Scientist: Here is the target, the Lsr2 DNA-binding domain-containing protein from Streptomycetaceae: MIQVPKIEGELDLEDVAAWCLRQKWLGITEQSPMYRNRDFFPQLLELYRTERARELRQEAEEAARRTELERRAAESRAAQQRAYEHQRLMRDMREWGRENGFFVGTRGRIPRKVINAYNEAKGIS
And here is the starting binder, an 85-residue minibinder: SRRARMRAYVAQAERYIEAVRRSGPESRAIARRARRALDAGRDDAGMKAVLEAFGEFNARFPDSPYVDPIQFFSLRVMTDIRRSQ

The predicted pose of the binder on its target:
């Protein structure tokens, strides 16, 4: 069983053979002849072409869905990291402000003047 | 019609089930499984199970004179089932 194109015009004989072995209703094995009648294989091949085209479309759709889910997860992780870095910066500004004579609580708004003074002291624009 | 074709497929499958049964004591279990599958449902799912049992017969008894006609029958039926999906 040894002919090789692509789905659309060339048979990949290894793919054809693997597909045939998966079809339990065919009743072939790696050690048994696939068929006795020369007319059987062309008709079987028509079914293979239809089935493999469908299988390949389904695989592409699944891969696309998986890629989109990964993209969304990456966006969520990036947003979480930005939020964490923002909260960390807020904490640092409050601590610095209290150490430098500003009235700043442990929570709540940071006065603009504290933000500006912090940025100037740290060399941040 | 598709219903008429399925009735014809069932009738032919019953004839092949009997041929498998008569092929010897080793194939009687295969024939019983095929008959039970067909009795469970005379539809696409039942027929697929019948064709899988015929595949087992063909794999185990490749020199049987029934292998060629069963393979062509199975291909015809499977093609019809797949076209309806």
């Amino acid at each position: 069983m040894i002919q090789v194109p692509k789905i659309e015009g060339e048979l990949d004989l290894e793919d054809v053979a693997a597909w045939c072995l998966r079809q339990k209703w065919l009743g072939i094995t790696e050690q048994s002849p696939m068929y006795r009648n020369r007319d059987f294989f062309p008709q079987l091949l028509e079914l293979y072409r239809t089935e493999r085209a469908r299988e390949l479309r389904q695989e592409a759709e699944e891969a696309a869905r998986r890629t989109e889910l990964e993209r969304r997860a990456a966006e969520s992780r990036a947003a979480q990291q930005r939020a964490y870095e923002h909260q960390r910066l807020m904490r640092d500004m409050r601590e610095w402000g209290r150490e430098n004579g500003f009235f700043v609580g442990t929570r709540g708004r940071i006065p603009r003047k504290v933000i500006n003074a912090y940025n100037e002291a740290k060399g941040i624009s | 019609s598709r219903r008429a074709r399925m009735r014809a497929y069932v009738a032919q499958a019953e004839r092949y089930i009997e041929a498998v049964r008569r092929s010897g004591p080793e194939s009687r279990a295969i024939a019983r499984r095929a008959r039970r599958a067909l009795d469970a449902g005379r539809d696409d799912a039942g027929m697929k199970a019948v064709l899988e049992a015929f595949g087992e017969f063909n794999a185990r008894f490749p020199d049987s004179p029934y292998v060629d006609p069963i393979q062509f029958f199975s291909l015809r039926v499977m093609t019809d089932i797949r076209r309806s999906q």
Where does the binder sit?

Colleague: On a mostly greasy patch of the target. Lys24 to Thr29 and Phe41 lie in loops there; Met34, Gln43, Leu44, Leu47, Glu51 and Arg54 lie in helices. The binder covers it with helices 3 and 4. Leu75, on helix 4, packs against the target's Trp25, Phe40, Gln43 and Leu44, while Ser74 and Met78 also touch Trp25. Arg82 forms a salt bridge with the target's Glu51. On helix 3, Ala59 pairs backbone to backbone with the target's Gly27. In the loop between them, the binder's Asp63 forms a salt bridge with the target's Arg36.

Scientist: And what do the answers rest on?

Colleague: Computation alone: the structures and every verdict on binding are modelled, and nothing here was measured. Each variant is compared with the parent, the best design so far, and replaces it only if predicted to be better.

Scientist: I'm worried L75R + T79V might wreck binding. Should I be?

Colleague: Yes, binding is predicted to worsen greatly, so the parent stays. Leu75 is in the middle of the contact with the target's Trp25, Phe40 and Leu44; Thr79 only grazes Leu47. The model finds no placement it trusts for the variant, so there are no new contacts to read. A likely reason is that Arg75 brings a charge into greasy surroundings, though the pair doesn't isolate it.

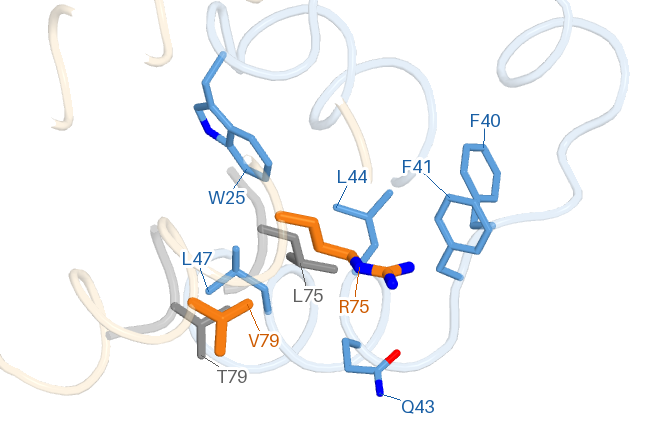
Close-up of L75R + T79V, with the old side chains in gray, the new ones in orange and the target's residues, including Trp25, Phe40 and Leu44, in blue. Dashes in these pictures mark polar contacts in a single prediction; only those that persist from model to model count as bonds in the text.

Scientist: Does L51M + E52L make the binder–target association less stable?

Colleague: No, predicted stability is about the same, and the parent is kept. Both residues are on helix 3. Met51 grazes the target's Trp25 just as Leu51 did, and Leu52 still packs on the target's Lys24. Glu52's charge seems to matter little, perhaps because the contact with Lys24 survives without it.

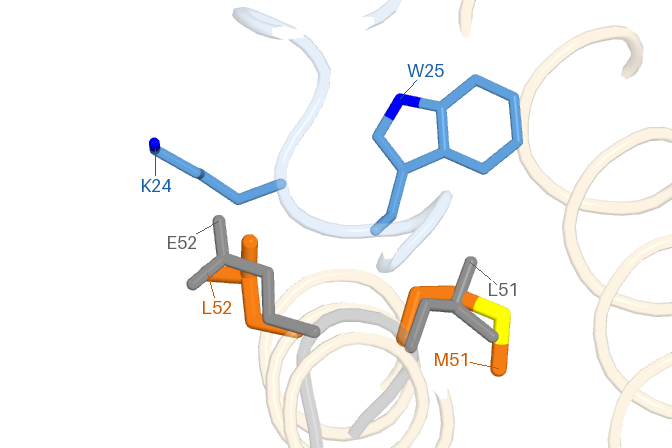
Close-up of L51M + E52L beside the target's Lys24 and Trp25.

Scientist: If F72Y + L75K went into the binder, would the complex with the target be more or less stable?

Colleague: Much less stable, by prediction; the parent stands. Phe72 packs on the target's Asn37, Asp39 and Phe40, and Leu75 fills the greasy centre. With both changed, the modelled pose is too uncertain to interpret. Lys75, like Arg75, would put a positive charge among nonpolar side chains, which probably hurts. What Tyr72 does can't be separated out.

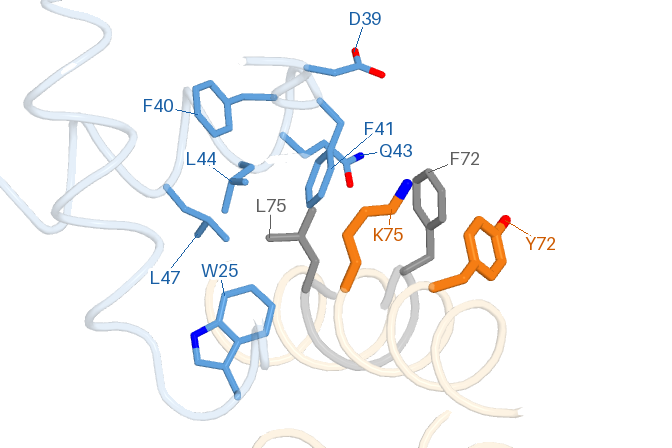
Close-up of F72Y + L75K with target residues including Trp25, Asp39, Phe40 and Leu44.

Scientist: I am working through a panel of designs and would really appreciate your view: does D63Q + L75M make the binder stick better to the target?

Colleague: No, it is predicted to make binding worse, so the parent is unchanged. Gln63 loses the salt bridge to the target's Arg36 and finds no steady partner. Met75 still touches all four of Leu75's target residues. Nearby, the binder's Asp68 loses Arg36 and its Phe72 loses Asn37. The contacts don't show which mutation is to blame.

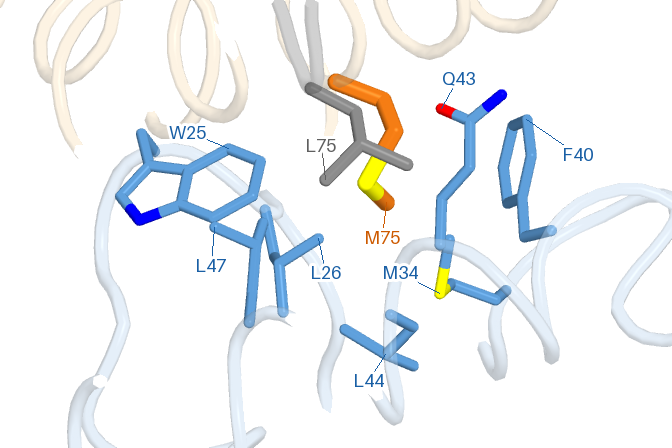
Close-up of L75M with target residues including Trp25, Phe40, Gln43 and Leu44.

Scientist: State how the N58G + D63Y substitution alters the interaction between the binder and the target.

Colleague: It leaves the predicted interaction essentially unaltered, and the parent remains. Gly58, on helix 3, still brushes the target's Gly27 but no longer Leu26. Tyr63 has no steady contact, so the salt bridge to the target's Arg36 is gone again, along with Asp68's packing there. That bridge looks dispensable, perhaps because it lies outside the greasy centre.

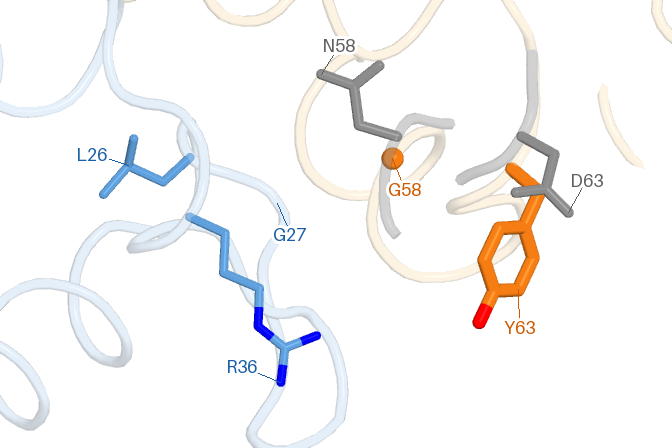
Close-up of N58G + D63Y near the target's Leu26, Gly27 and Arg36.

Scientist: I'm worried A59G + M78K might wreck binding. Should I be?

Colleague: Yes, the model expects a large loss, and the parent holds its place. Ala59 packs on the target's Gly27, and Met78 packs on Trp25. The variant gives no dependable pose, so the new contacts are unknown. Lys78 swaps a nonpolar side chain for a charged one beside Trp25, a plausible cause, but Gly59 could contribute too.

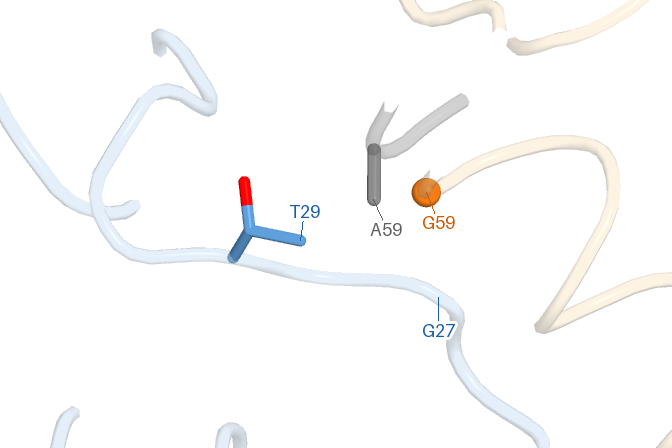
Close-up of A59G near the target's Gly27 and Thr29.

Scientist: Does N58R + S74V make the association less stable?

Colleague: No, stability is predicted to be about the same; the parent carries on. Arg58's side chain hydrogen-bonds to the backbone of the target's Leu26, and Val74 still packs on Trp25. Against that, Ala59 loses its backbone pairing with Gly27, and Gln71 trades its hydrogen bond to Leu26's backbone for packing on Phe41. Gains and losses may roughly cancel.

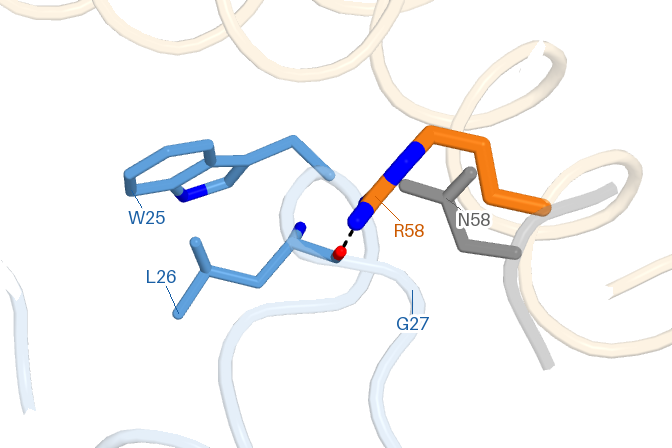
Close-up of N58R near the target's Trp25, Leu26 and Gly27.

Scientist: If L51K + A59G went in, would the complex be more or less stable?

Colleague: Less stable, according to the prediction, so the parent stays. Lys51 now packs on the target's Trp25, but Gly59 only skims Gly27 and Thr29 and loses the backbone pairing. On helix 4, the binder's Gln71 and Phe72 also lose target contacts. Glycine's lack of a side chain may explain the looser fit at 59, though Lys51 isn't ruled out.

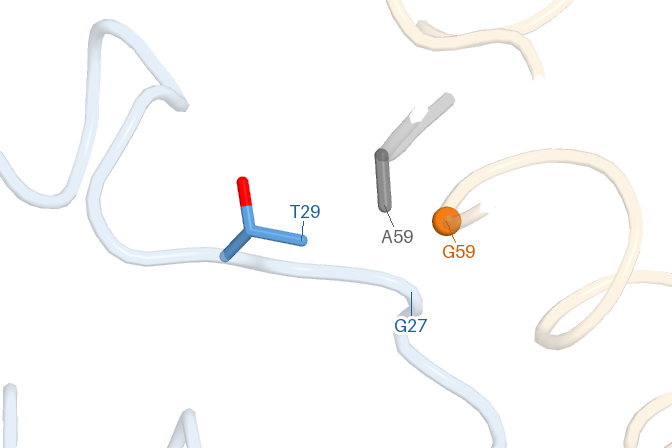
Close-up of A59G with the target's Gly27 and Thr29.

Scientist: Does K48E + D68E make the binder stick better to the target?

Colleague: Yes, it is predicted to improve binding, and both mutations go into the new parent. Residue 48, on helix 3, has no steady target contact before or after. On helix 4, Asp68 packed on the target's Arg36; Glu68 instead hydrogen-bonds to Asn37. Glutamate keeps the acid on a longer side chain, which may help it reach Asn37, but the gain can't be assigned to either mutation alone.

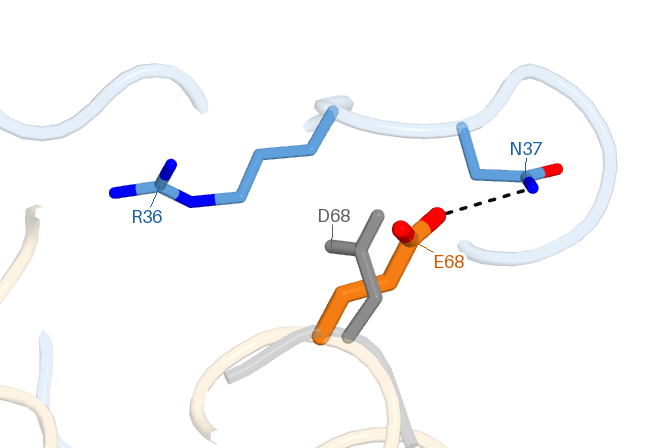
Close-up of D68E with the target's Arg36 and Asn37.

Scientist: State how A59Y + F72H alters the interaction, now against that parent.

Colleague: The predicted interaction is much as before, and the parent is retained. Tyr59 keeps the backbone pairing and packing at the target's Gly27 and adds Thr29. His72 keeps Phe40 but drops Asn37 and Asp39. Position 59 evidently has room for a large side chain, whose extra contact may offset what is lost at 72.

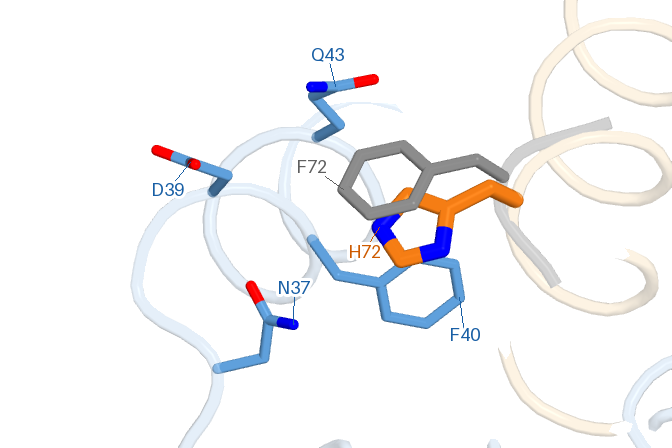
Close-up of F72H with the target's Asn37, Asp39, Phe40 and Gln43.

Scientist: I'm worried V67M + F72M might wreck binding. Should I be?

Colleague: No, it seems to leave predicted binding alone, and the parent doesn't change. Residue 67 touches nothing steadily in either version. Met72 keeps only Phe40 of Phe72's target contacts. Glu68's hydrogen bond to Asn37 and Ala59's backbone pairing with Gly27 also vanish, so neither looks essential. Met72 is still nonpolar, which may be enough beside Phe40.

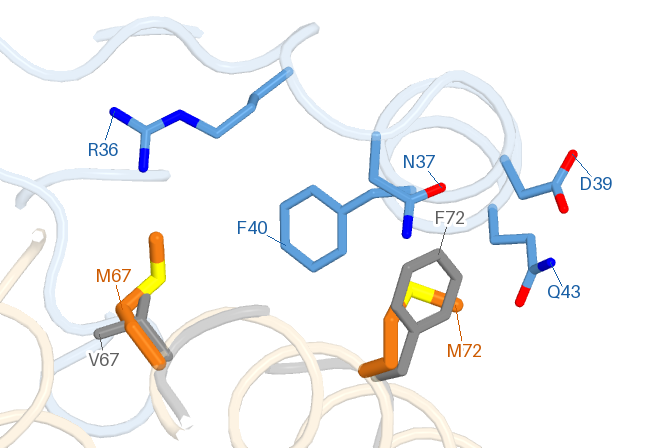
Close-up of V67M + F72M with target residues including Arg36, Asn37, Asp39 and Phe40.

Scientist: Does L75Y + R82K make the association less stable?

Colleague: No, it is modelled as about equally stable, with the parent kept. In this parent, Leu75 also reaches the target's Leu47. Tyr75 holds on to Trp25, gives up Phe40, Gln43, Leu44 and Leu47, and picks up Leu26 and Phe41. Lys82 still packs on Leu47 and Glu51, without the salt bridge. Tyr75's aromatic ring probably suits Trp25 and Phe41.

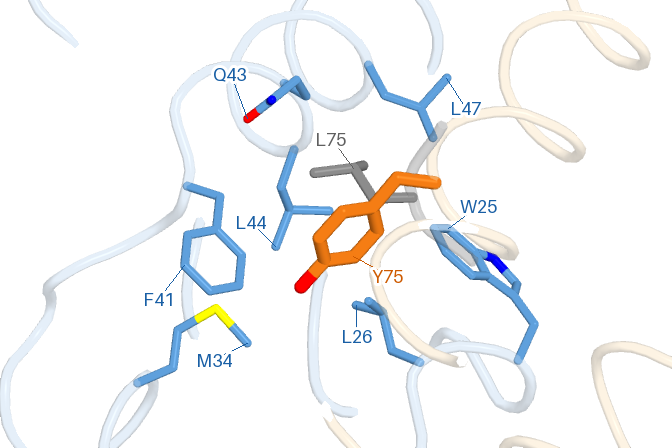
Close-up of L75Y with target residues including Trp25, Leu26, Phe41 and Leu44.

Scientist: If F72I + M78I went in, would the complex be more or less stable?

Colleague: About equally stable, by prediction, so the parent is unchanged. Ile72 merely grazes the target's Asn37 and Phe40, while Ile78 still packs on Trp25. Nonpolar bulk at 78 appears to be enough for Trp25, and the weaker contact at 72 carries no visible cost.

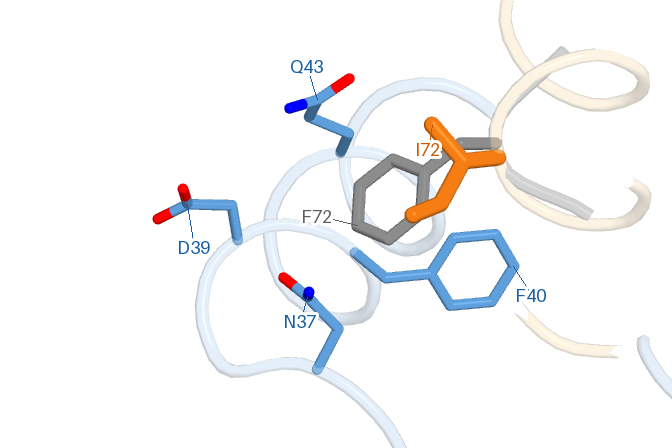
Close-up of F72I with the target's Asn37, Asp39, Phe40 and Gln43.

Scientist: Does E52L + E68M make the binder stick better?

Colleague: No, predicted binding stays roughly where it was, as does the parent. Leu52 packs on the target's Lys24 and now Trp25 as well. Met68 can't replace Glu68's hydrogen bond to Asn37 and only brushes that residue. The added nonpolar contact may make up for the lost polar one.

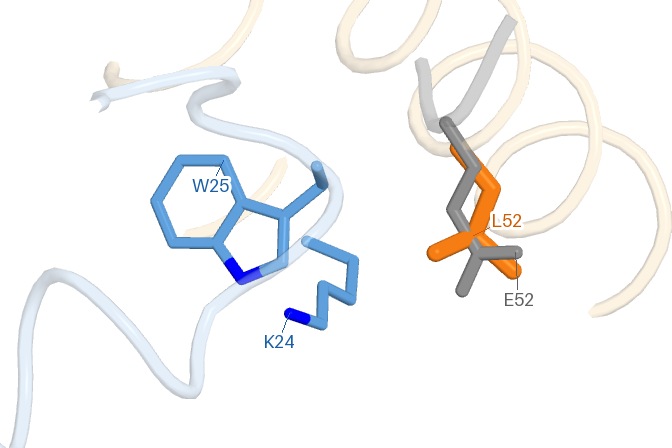
Close-up of E52L with the target's Lys24 and Trp25.

Scientist: State how A59P + L75F alters the interaction.

Colleague: The interaction is predicted to be greatly diminished, and the parent stays. Pro59 packs on the target's Gly27 and Thr29 but loses the backbone pairing. Phe75 keeps Trp25, Gln43 and Leu44 and loses Phe40 and Leu47. Gln71 and Phe72 lose contacts as well. Proline generally fits poorly inside a helix, a possible cause, but Phe75 may share the blame.

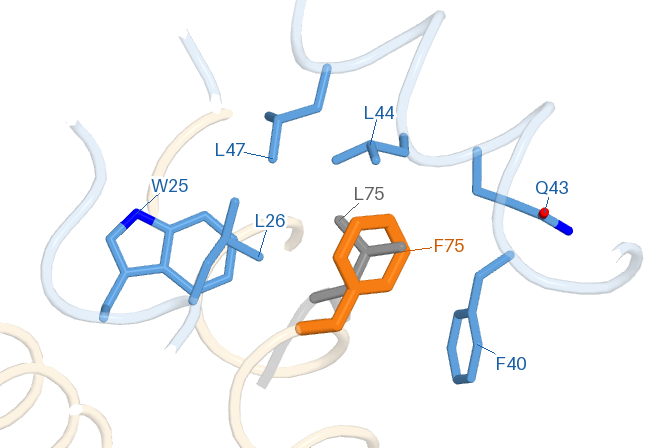
Close-up of L75F with target residues including Trp25, Phe40, Leu44 and Leu47.

Scientist: I'm worried N58Q + S74N might wreck binding. Should I be?

Colleague: No, binding is expected to hold steady, and the parent remains. Gln58 still packs on the target's Gly27. Asn74 still packs on Trp25, and its side chain adds a hydrogen bond to that residue's backbone. Ala59's backbone pairing with Gly27 is lost, which may cancel the gain.

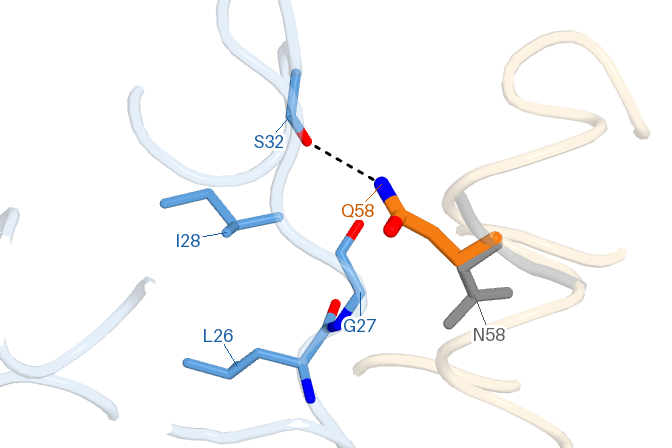
Close-up of N58Q with the target's Leu26, Gly27, Ile28 and Ser32.

Scientist: Does L51Y + N58V make the association less stable?

Colleague: Yes, association is predicted to become less stable, so the parent stands. Yet Tyr51 grazes the target's Trp25 as Leu51 did, and Val58 still packs on Gly27. Phe72 loses Asn37, but other variants lose that without harm. The contacts don't explain this result.

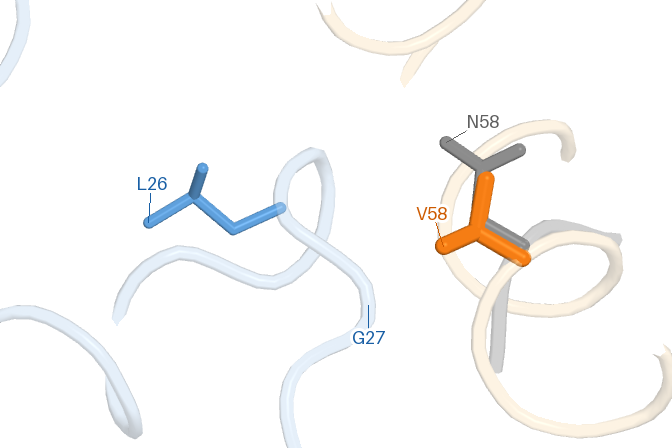
Close-up of N58V with the target's Leu26 and Gly27.

Scientist: If N58K + L75Q went in, would the complex be more or less stable?

Colleague: Much less stable, the model suggests, and the parent is kept. No reliable pose emerges, so Lys58 and Gln75 can't be assigned contacts. Gln75 is uncharged but polar, probably a poor match for Trp25, Phe40, Leu44 and Leu47 on the target. Lys58's share is unknown.

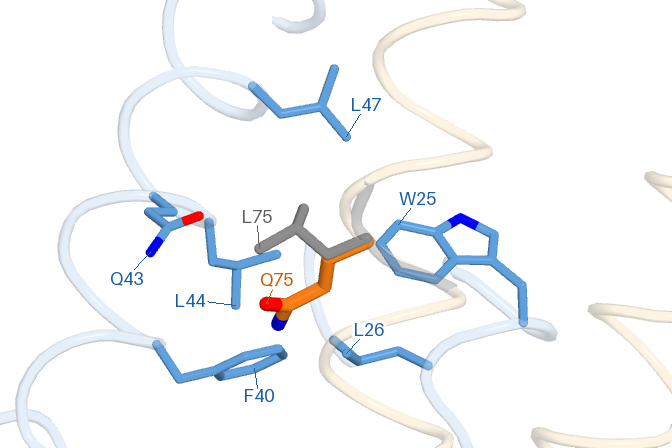
Close-up of L75Q, with the variant laid onto the earlier design's pose, and target residues including Trp25, Phe40, Leu44 and Leu47.

Scientist: Does A59R + Q71I make the binder stick better to the target?

Colleague: Yes, it is predicted to improve binding, and both mutations are carried forward. Arg59 keeps Ala59's pairing and packing at the target's Gly27, adds Thr29, and hydrogen-bonds through its side chain to Lys24's backbone. Ile71 gives up Gln71's hydrogen bond to Leu26's backbone and its packing on Phe40, and packs on Met34 and Phe41 instead. The binder's Phe72 and Leu75 now touch Phe41 too, while Glu68 loses Asn37. A nonpolar side chain probably suits Met34 and Phe41, but the pair doesn't show how the gain divides.

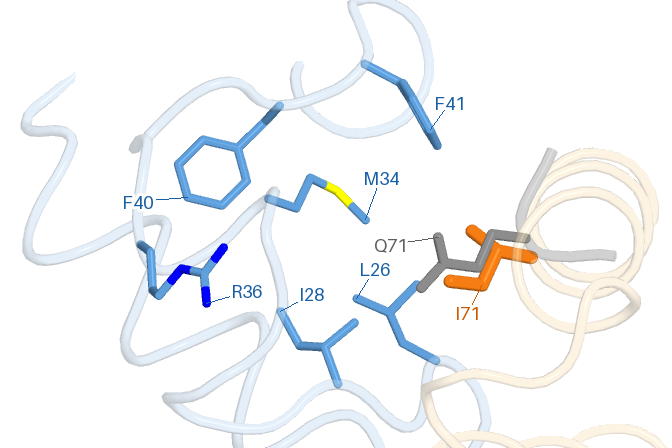
Close-up of Q71I with target residues including Leu26, Met34, Phe40 and Phe41.

Scientist: So which design comes out on top?

Colleague: That one, with K48E + D68E + A59R + Q71I relative to the start. It is predicted to bind far better than the starting design, with a confidently modelled interface: SRRARMRAYVAQAERYIEAVRRSGPESRAIARRARRALDAGRDDAGMEAVLEAFGEFNRRFPDSPYVEPIIFFSLRVMTDIRRSQ

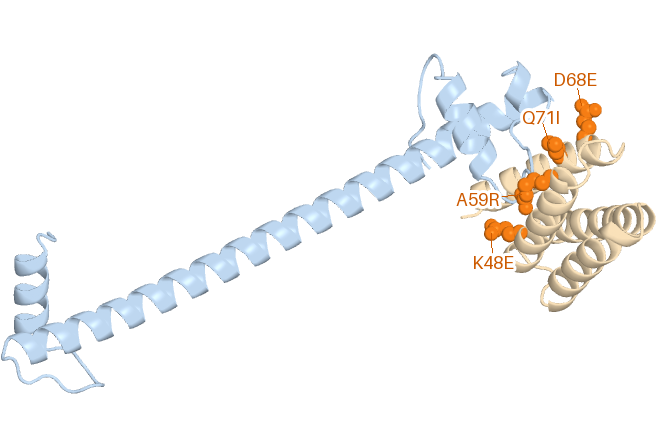
The whole final complex, with the target in pale blue, the binder in pale orange and the side chains that differ from the start as orange spheres.

Scientist: What does this target want from a binder, then?

Colleague: The predictions favor a nonpolar face on helix 4, set against Trp25, Phe41, Leu44 and Leu47. Position 75 is the most sensitive. Leucine is the safest choice there; tyrosine is tolerated alongside R82K, while every variant with arginine, lysine or glutamine fares far worse. Methionine and phenylalanine also sit in losing pairs, so their own effect is uncertain. Position 78 accepts methionine or isoleucine, and lysine is suspect. Isoleucine at 71 looks promising against Met34 and Phe41.

On helix 3, position 59 takes a long side chain well: arginine is in the better pair and tyrosine in a neutral one. Glycine and proline are best avoided there, though neither was tested alone. Position 82 wants a positive charge near the target's Glu51; arginine and lysine both serve.

Positions 52, 72 and 74 are forgiving, and so is 58 in most pairings. The salt bridge from Asp63 to Arg36 seems expendable. Above all, keep charge out of the greasy centre, and put polar side chains at its edge, where they can reach the target's backbone, as Arg59 does in the model.